The starting design is a 124-residue nanobody (VHH) directed at a virion structural protein from Caudoviricetes, the tailed phages. Residues are numbered sequentially along each chain shown.

Target, possibly one domain of the protein: MKYVMFKKVHKELTQYVPIVFPNIIVHADMAKAMLAGPLAGFVVHSAGEVSPLDMKPHGESSTLNVKADLPDDERRLLMNDYGAMYE

Starting design: EVQLVESGGGVVQPGRSLRLSCAASGFTISDYAMHWVRQAPGKGLEWIGNILTSGRTRYNPSLKSLVTISRDDSTNTLYLQMNSLRAEDTAIYYCARNLFPGVRFYTYGALGSWGKGTLVTVSS

The predicted pose of the binder on its target:
Amino acid sequence: MKYVMFKKVHKELTQYVPIVFPNIIVHADMAKAMLAGPLAGFVVHSAGEVSPLDMKPHGESSTLNVKADLPDDERRLLMNDYGAMYE
Amino acid sequence: EVQLVESGGGVVQPGRSLRLSCAASGFTISDYAMHWVRQAPGKGLEWIGNILTSGRTRYNPSLKSLVTISRDDSTNTLYLQMNSLRAEDTAIYYCARNLFPGVRFYTYGALGSWGKGTLVTVSS
Repeated sequence: MKYVMFKKVHKELTQYVPIVFPNIIVHADMAKAMLAGPLAGFVVHSAGEVSPLDMKPHGESSTLNVKADLPDDERRLLMNDYGAMYE
Repeated sequence: EVQLVESGGGVVQPGRSLRLSCAASGFTISDYAMHWVRQAPGKGLEWIGNILTSGRTRYNPSLKSLVTISRDDSTNTLYLQMNSLRAEDTAIYYCARNLFPGVRFYTYGALGSWGKGTLVTVSS
């Protein structure tokens, strides 16, 4: 599977929202859809691939020209958290 | 194992209505926000809308008058009702579950589990 990590920064607060999706969808297409829709006001932070068995992130997105933000994206993908806002 | 299976796609005439179903297994559908997303041939992806754990719905403003999202908790099934279909509604339609359960601040994102999609063709 693929992922894009979105972020929204306001002053000292950062909110991270991961989107995990099937490989048949291009990273840039997913990012455009989400930024035009429910994640308006966010930016792309990182992107790559995830192992569907353990949700471990790796790799990069050539269409977004970013890579996985390791190790922090591993934590972000496993947490049901608002706490990522307080880094 | 979490699975989402879309159904109800096919060829329909313009102006007709169609209801898509998304059968969920491996989790309780009412514990997660659920989404519908579509991709037209040769086009980018479009978020249609979602239904929150509370049952409240949100829609892409460009599609708001066309679509209704509902959920049947007794059958663990998500629905997309589409009315007054047009040729531009031709797409693969996907259902998706939020990555995490419960919290209302993840209502717009954190998609994690997806179906294979169902093809809707609106043919004049």

All structures and effects on binding described here are computed, not measured. In the starting model, the binder's CDR3 lies across the target: L111 forms a backbone hydrogen bond with target V20 and rests on I19, L99 meets target P18, and F100 covers target L77 through N80. Binder Y106 and Y108 touch target Y82 and P38, respectively. From the framework, L45 lies against target I25 and the helix bearing D29, M30 and A33, while W47 meets target P38. Binder W114 hydrogen-bonds to the target's V20 backbone and nestles among F21, P22, I25 and M30.

## Variant 1: A110→G

Binder A110, in CDR3, only grazes the target strand V17–I19. The predicted grip of the A110→G variant on the target tightens, and it becomes the running best. Glycine brushes the same strand and also target Y82. With so little change in contacts, the benefit may come from extra room or backbone freedom.

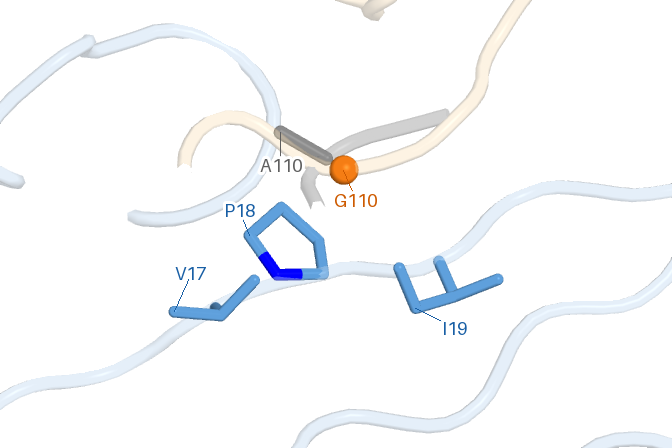
A110→G is shown with the old side chain in gray, the new residue in orange and target V17, P18 and I19 in blue. Here and below, any dashes link polar atoms that lie close in one sampled model; only those that persist from model to model count as bonds in the text.

## Variant 2: P101→L

Binder P101, in CDR3, lightly touches target N80. Modeling suggests that, upon P101→L, the binder loses affinity for the target. Leucine merely skims target D81, the binder shifts, and its F100 loses target L78. Proline may shape the loop so that its neighbor sits well.

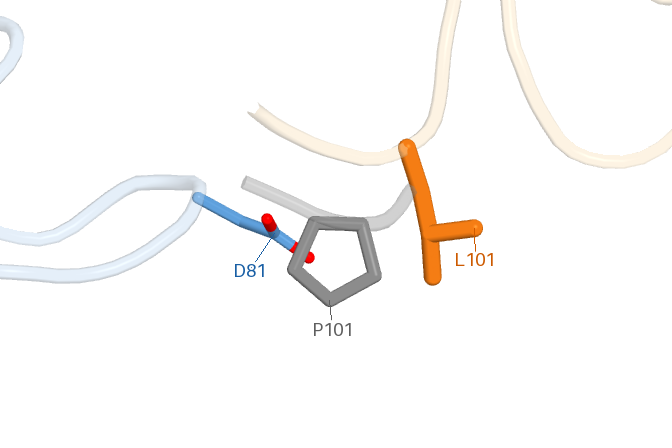
P101→L is shown beside target D81.

## Variant 3: L111→F

Binder L111 rests on target I19 and pairs its backbone with target V20. When L111→F is introduced, the modeled complex is weaker. Phenylalanine keeps only a faint contact with V20, losing both the packing and the hydrogen bond. The ring is probably too bulky to seat as leucine does.

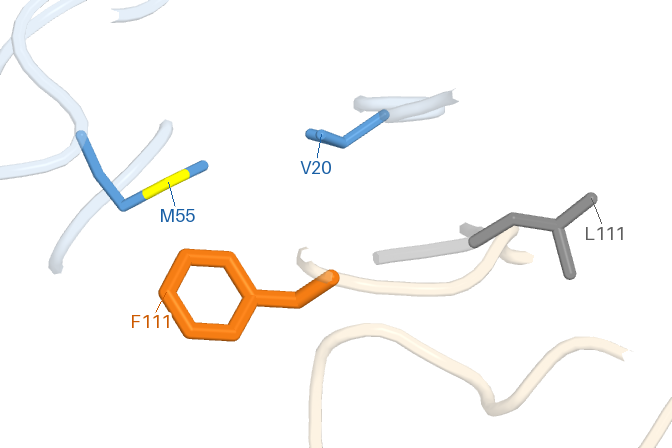
L111→F is shown near target V20 and M55, with the old binder laid onto the new pose.

## Variant 4: F100→L + P101→H + Y108→V

In the running best, binder F100 lies against target L78, M79, N80 and Y82, P101 grazes target N80, and Y108 grazes target Q15 and Y82. The predicted grip of this variant loosens. In a shifted pose, L100 retains only target N80, H101 brushes target D81 and V108 meets target M34, while binder Q39 gains a hydrogen bond to target D29. Reduced packing at position 100 is a plausible cause, though it is not isolated.

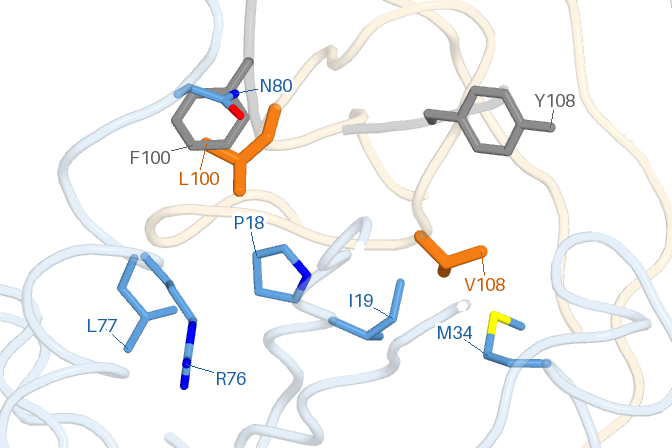
Y108→V and F100→L are shown with target I19, M34, L77 and N80, the old binder laid onto the new pose.

## Variant 5: Y108→F

Binder Y108, in only marginal contact with target Q15 and Y82, loses its hydroxyl. Modeling suggests that, upon Y108→F, the binder gains affinity, and the substitution joins A110→G in the running best. The ring settles against target I19, M34, P38 and L39, while binder L99 and F100 regain target P18 and L77, respectively. Without a polar group to bury, the ring probably enters this hydrophobic patch more easily.

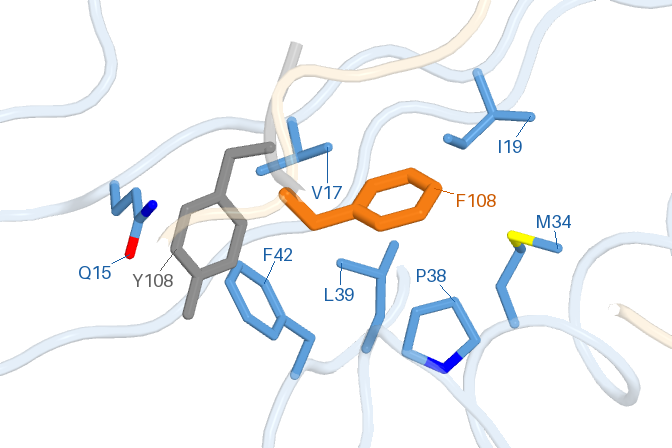
Y108→F is shown among target residues including I19, M34, P38 and L39.

## Variant 6: Y106→T

Binder Y106, in CDR3, has no lasting target contact in the running best. When Y106→T is introduced, the modeled complex is essentially no different, and tyrosine stays. Threonine touches target Y82 without evident benefit, suggesting that this position matters little in the current pose.

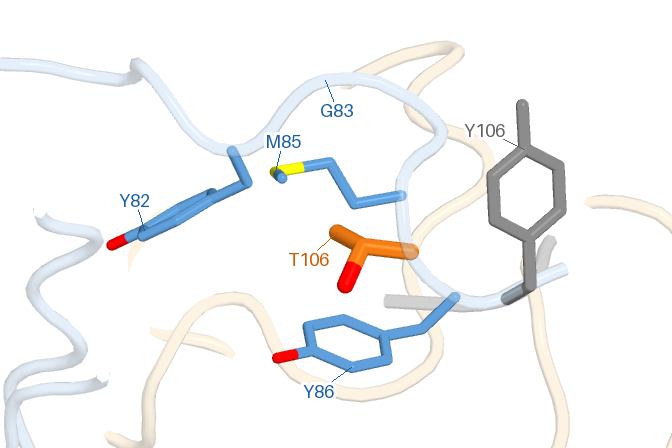
Y106→T is shown with target Y82, G83, M85 and Y86.

## Variant 7: I29→F + L99→P + F108→I

Binder I29, in CDR1, does not engage the target, whereas L99 rests on target P18 and F108 on target I19, M34, P38 and L39. The predicted grip of this variant loosens sharply. No reliable bound arrangement emerges. Proline may distort CDR3 and isoleucine may fill the patch poorly, but their effects cannot be separated.

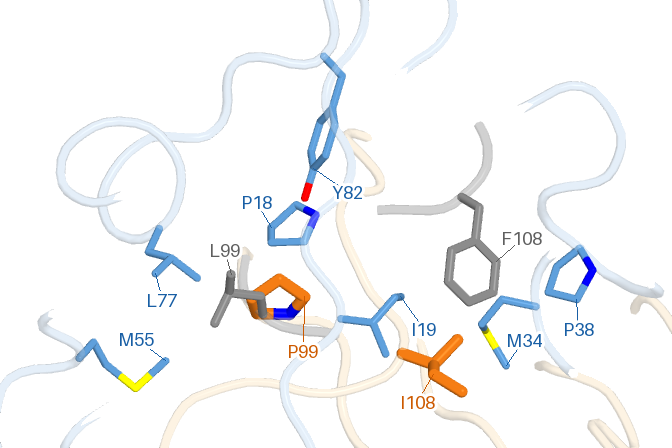
F108→I and L99→P are laid onto the earlier design's pose, near target P18, I19, M34 and P38.

## Variant 8: L99→Q

Binder L99, which rests on target P18, becomes polar. Modeling suggests that, upon L99→Q, the binder loses affinity. Glutamine hydrogen-bonds to the backbone of target L77 and binder Q39 to target D29, but binder F100 no longer leans on L77. The new bonds apparently do not repay the lost nonpolar packing.

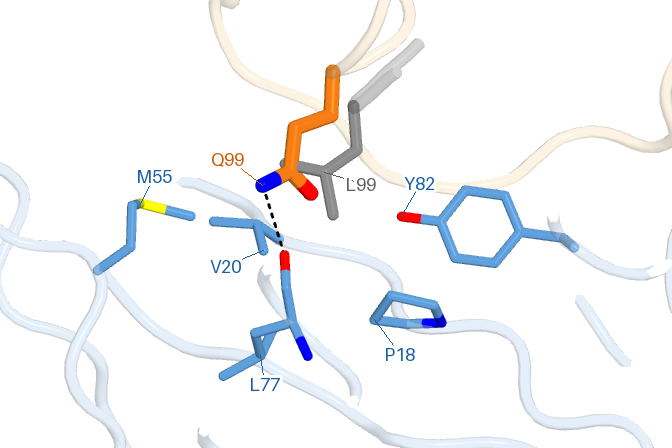
L99→Q is shown with target P18, V20, M55, L77 and Y82.

## Variant 9: F100→M + F108→I + G110→V

Binder F100 covers target L77–N80, F108 occupies the patch around target I19 and P38, and G110 skims target V17–I19. When all three substitutions are introduced, the complex is predicted to be much weaker. The binder cannot be placed with confidence. Removing two interface rings and adding a branched side chain beside the strand could each contribute.

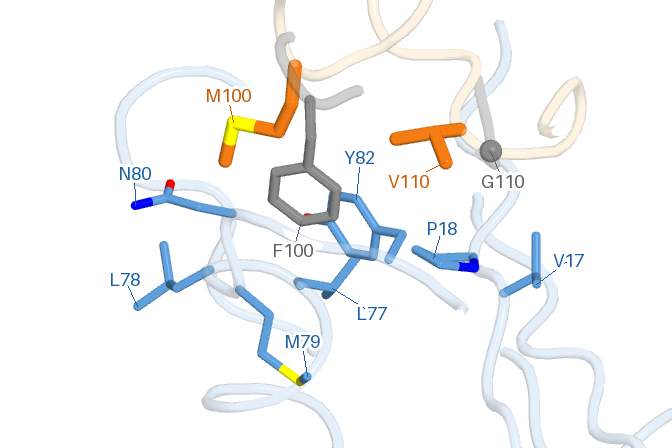
F100→M and G110→V are shown with target V17, P18 and L77–N80.

## Variant 10: G109→R

Binder G109, in CDR3, just reaches target V17. The predicted grip of the G109→R variant loosens. Arginine forms a hydrogen bond to target N80, which may be too little return for confining a long, charged side chain near a largely nonpolar surface.

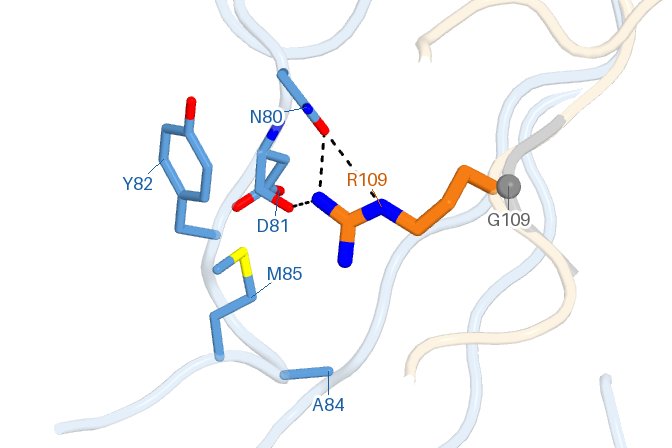
G109→R is shown with target N80, D81, Y82, A84 and M85.

## Variant 11: R104→V

Binder R104, in CDR3, makes no persistent contact with the target. Modeling suggests that, upon R104→V, the binder loses affinity. Valine makes none either, so the contacts do not explain the result.

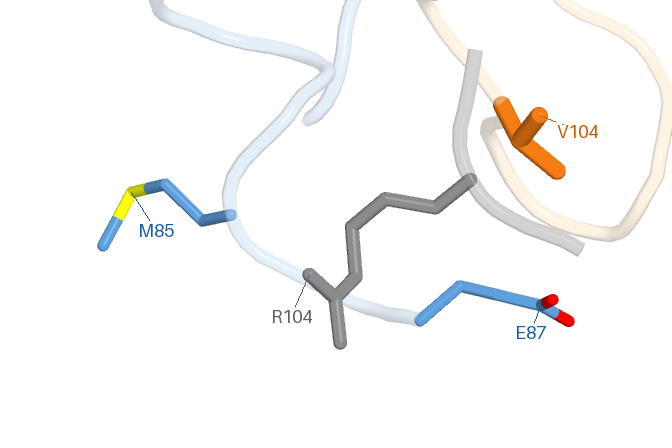
R104→V is shown with target M85 and E87.

## Variant 12: I29→F + T53→K + G109→F

Neither binder I29 in CDR1 nor T53 in CDR2 holds the target, and G109 only grazes target V17. When these substitutions are introduced, the modeled complex is much tighter, and all three pass into the running best.

The binder moves. Its F109 takes over much of the hydrophobic patch, contacting target V17, I19, P38, L39 and M85, while F108 leaves target I19 for N80–A84. In CDR2, K53 lies against target E87, L52 meets target M85 and E87, and the S54 backbone hydrogen-bonds to E87. Binder F29 makes no steady contact. Burial of the new ring and a positive charge near the glutamate may both help, but no variant isolates either.

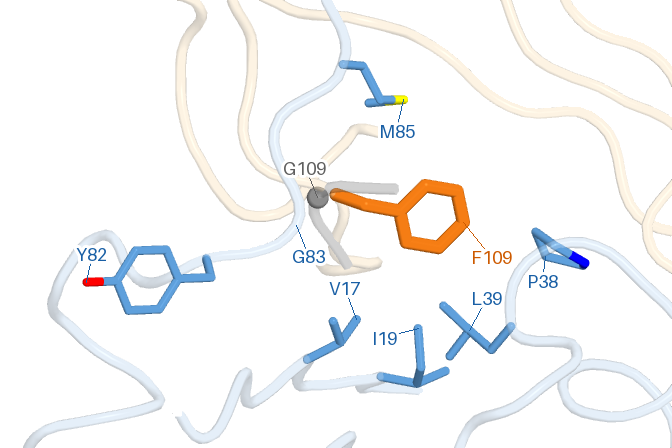
G109→F is shown among target residues including V17, I19, P38, L39 and M85.

## Variant 13: F108→W

Binder F108 now lies along target N80–A84. The predicted grip of the F108→W variant neither tightens nor loosens appreciably, and phenylalanine stays. Tryptophan adds a hydrogen bond to the target's N80 backbone and keeps the packing except at G83. This stretch seems to accommodate either ring.

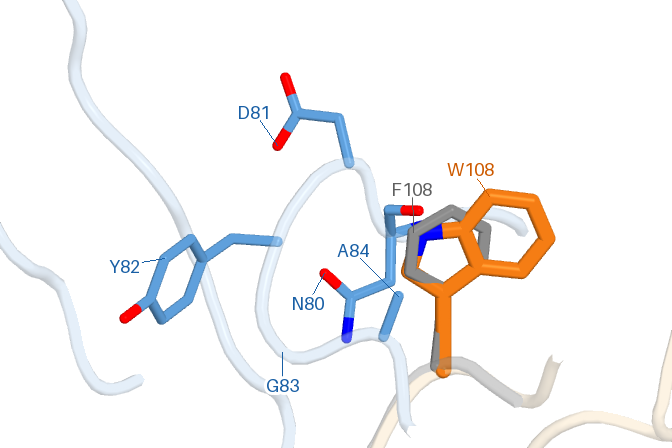
F108→W is shown alongside target N80–A84.

## Variant 14: G110→A

Binder G110, still skimming target V17–I19, returns to the starting residue. Modeling suggests that, upon G110→A, the binder loses affinity. The methyl group presses on target P18, and binder K53 loses target E87. In keeping with variant 1, even a small side chain here may disturb the seating of the loop.

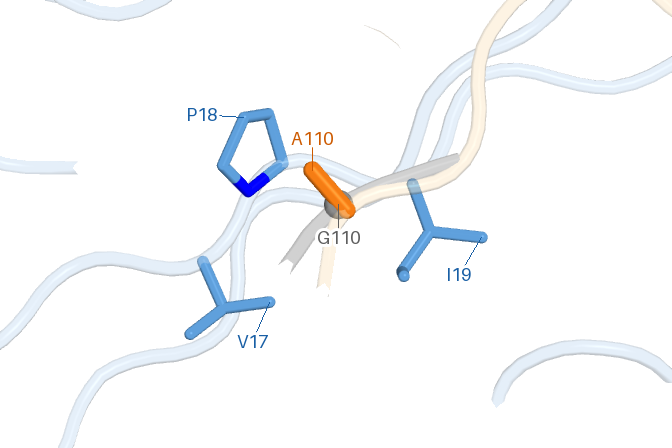
G110→A is shown beside target V17, P18 and I19.

## Variant 15: S54→G + F105→L + Y106→H

Binder S54 touches and hydrogen-bonds to target E87, F105 pairs its backbone with that same residue, and Y106 rests on target A84 and Y86. When the three substitutions are introduced, the modeled complex is weaker. None of the new residues holds the target, and binder L52 and K53 also lose their contacts. The target's C-terminal segment appears to be released, though no single substitution can be blamed.

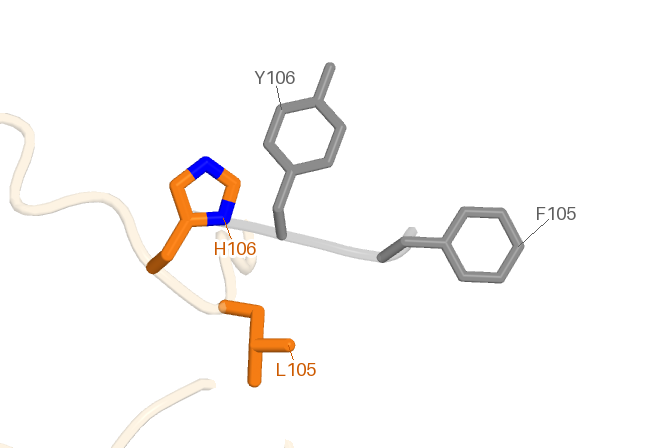
Y106→H and F105→L are shown with the old binder laid onto the new pose and no target residue near enough to draw.

## Variant 16: L111→F

In the current pose, binder L111 forms backbone hydrogen bonds with target P18 and V20 and rests on I19 and M34. The predicted grip of the L111→F variant loosens greatly. The ring keeps that packing and adds target M30, but the bond to P18 disappears, and binder L52, K53 and S54 each lose an interaction with target M85 or E87. As in variant 3, extra bulk probably upsets the backbone pairing.

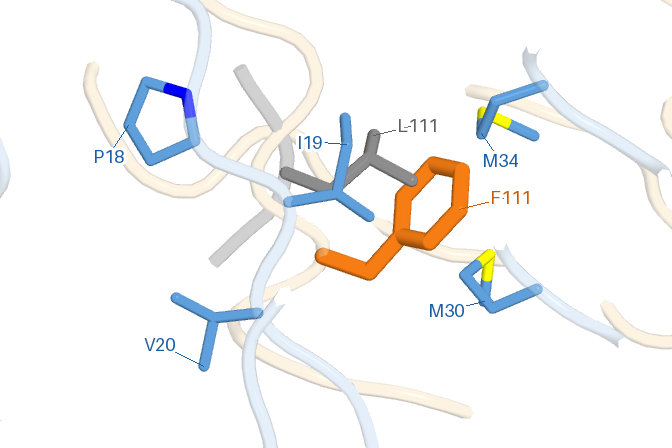
L111→F is shown with target P18, I19, V20, M30 and M34.

## Variant 17: G110→Y

Binder G110, in light contact with target V17–I19, receives an aromatic side chain. Modeling suggests that, upon G110→Y, the binder loses a great deal of affinity. No dependable pose is found. Since even alanine is disfavored, tyrosine probably has no room against the strand.

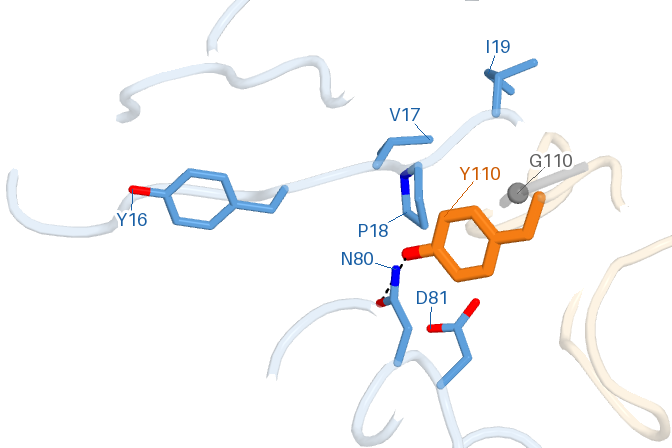
G110→Y is shown with target Y16–I19, N80 and D81.

## Variant 18: L52→V

Binder L52, in CDR2, spans target M85 and E87. When L52→V is introduced, the modeled complex is weaker. Valine retains only E87, binder S54 loses a hydrogen bond to that residue, and binder F108 loses target G83. The shorter side chain likely cannot reach the methionine, leaving its neighbors less well supported.

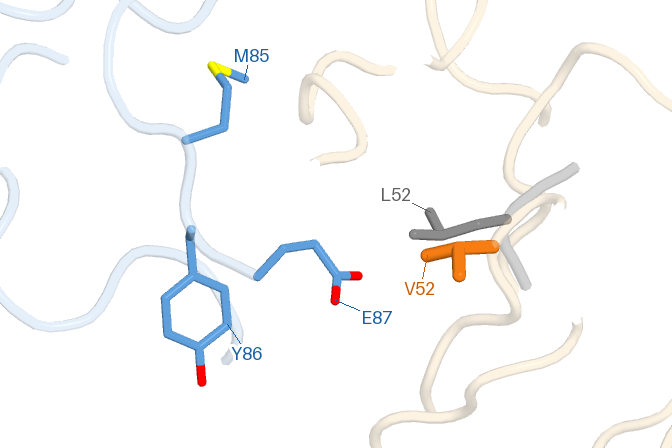
L52→V is shown with target M85, Y86 and E87.

## Variant 19: L111→G

Binder L111, paired with the backbone of target P18 and V20, loses the side chain that rests on target I19 and M34. The predicted grip of the L111→G variant loosens drastically, and the binder's placement becomes uncertain. Glycine could in principle form the same backbone bonds, which suggests that leucine's side chain holds them in register.

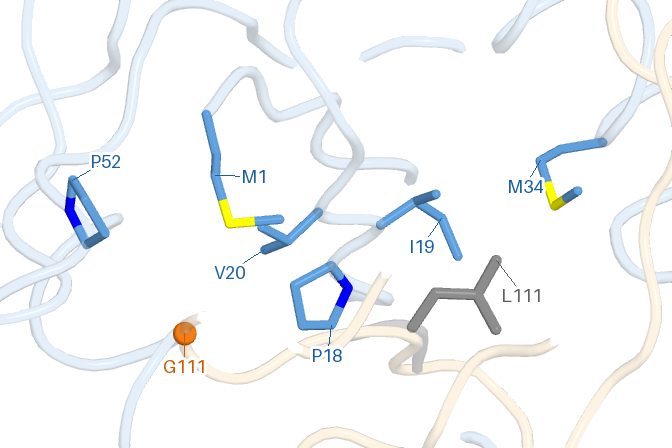
L111→G is laid onto the earlier design's pose, near target P18, I19, V20 and M34.

## The best design and what the target favors

The best design overall is variant 12, which carries I29→F + T53→K + Y108→F + G109→F + A110→G and is predicted to bind far better than the start.

Final design: EVQLVESGGGVVQPGRSLRLSCAASGFTFSDYAMHWVRQAPGKGLEWIGNILKSGRTRYNPSLKSLVTISRDDSTNTLYLQMNSLRAEDTAIYYCARNLFPGVRFYTFFGLGSWGKGTLVTVSS

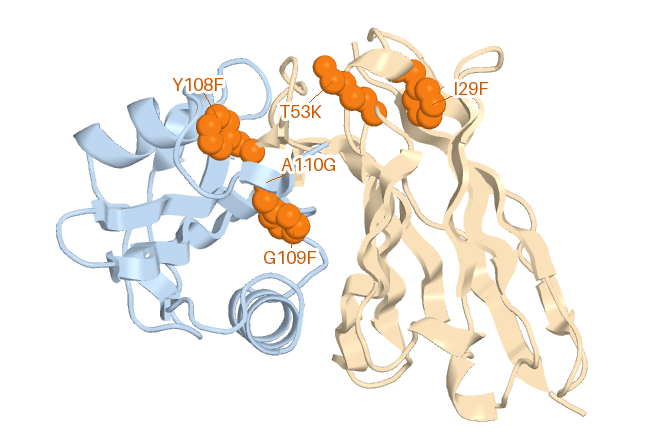
The whole final complex is shown with the target in pale blue, the binder in pale orange and the side chains that differ from the start as orange spheres.

The final interface is modeled with confidence. The predictions favor a CDR3 that pairs closely with the target strand V17–V20, with glycine at binder position 110 and leucine at 111. They also favor a nonpolar ring on the target's I19, P38 and L39 patch, supplied by binder F108 in the earlier pose and F109 in the final one. Position 108 then accepts phenylalanine or tryptophan. Leucine is preferred to glutamine at 99 and proline to leucine at 101, flanking an F100 that covers target P18 and L77–M79.

The target's C-terminal segment, A84–E87, offers a second hold. Binder L52 and Y106 provide packing, K53 sits by target E87, S54 and R56 add hydrogen bonds, and F105 and T107 pair backbone to backbone with target E87 and M85. Framework L45, W47 and W114 cover the nonpolar surface around target I25, M30 and M34, although no variant tests them.

The predictions disfavor added bulk at binder position 110, phenylalanine or glycine at 111, arginine at 109, and valine at 52 or 104. They also argue against accepting a new hydrogen bond or an extra contact at the cost of existing nonpolar packing or backbone pairing.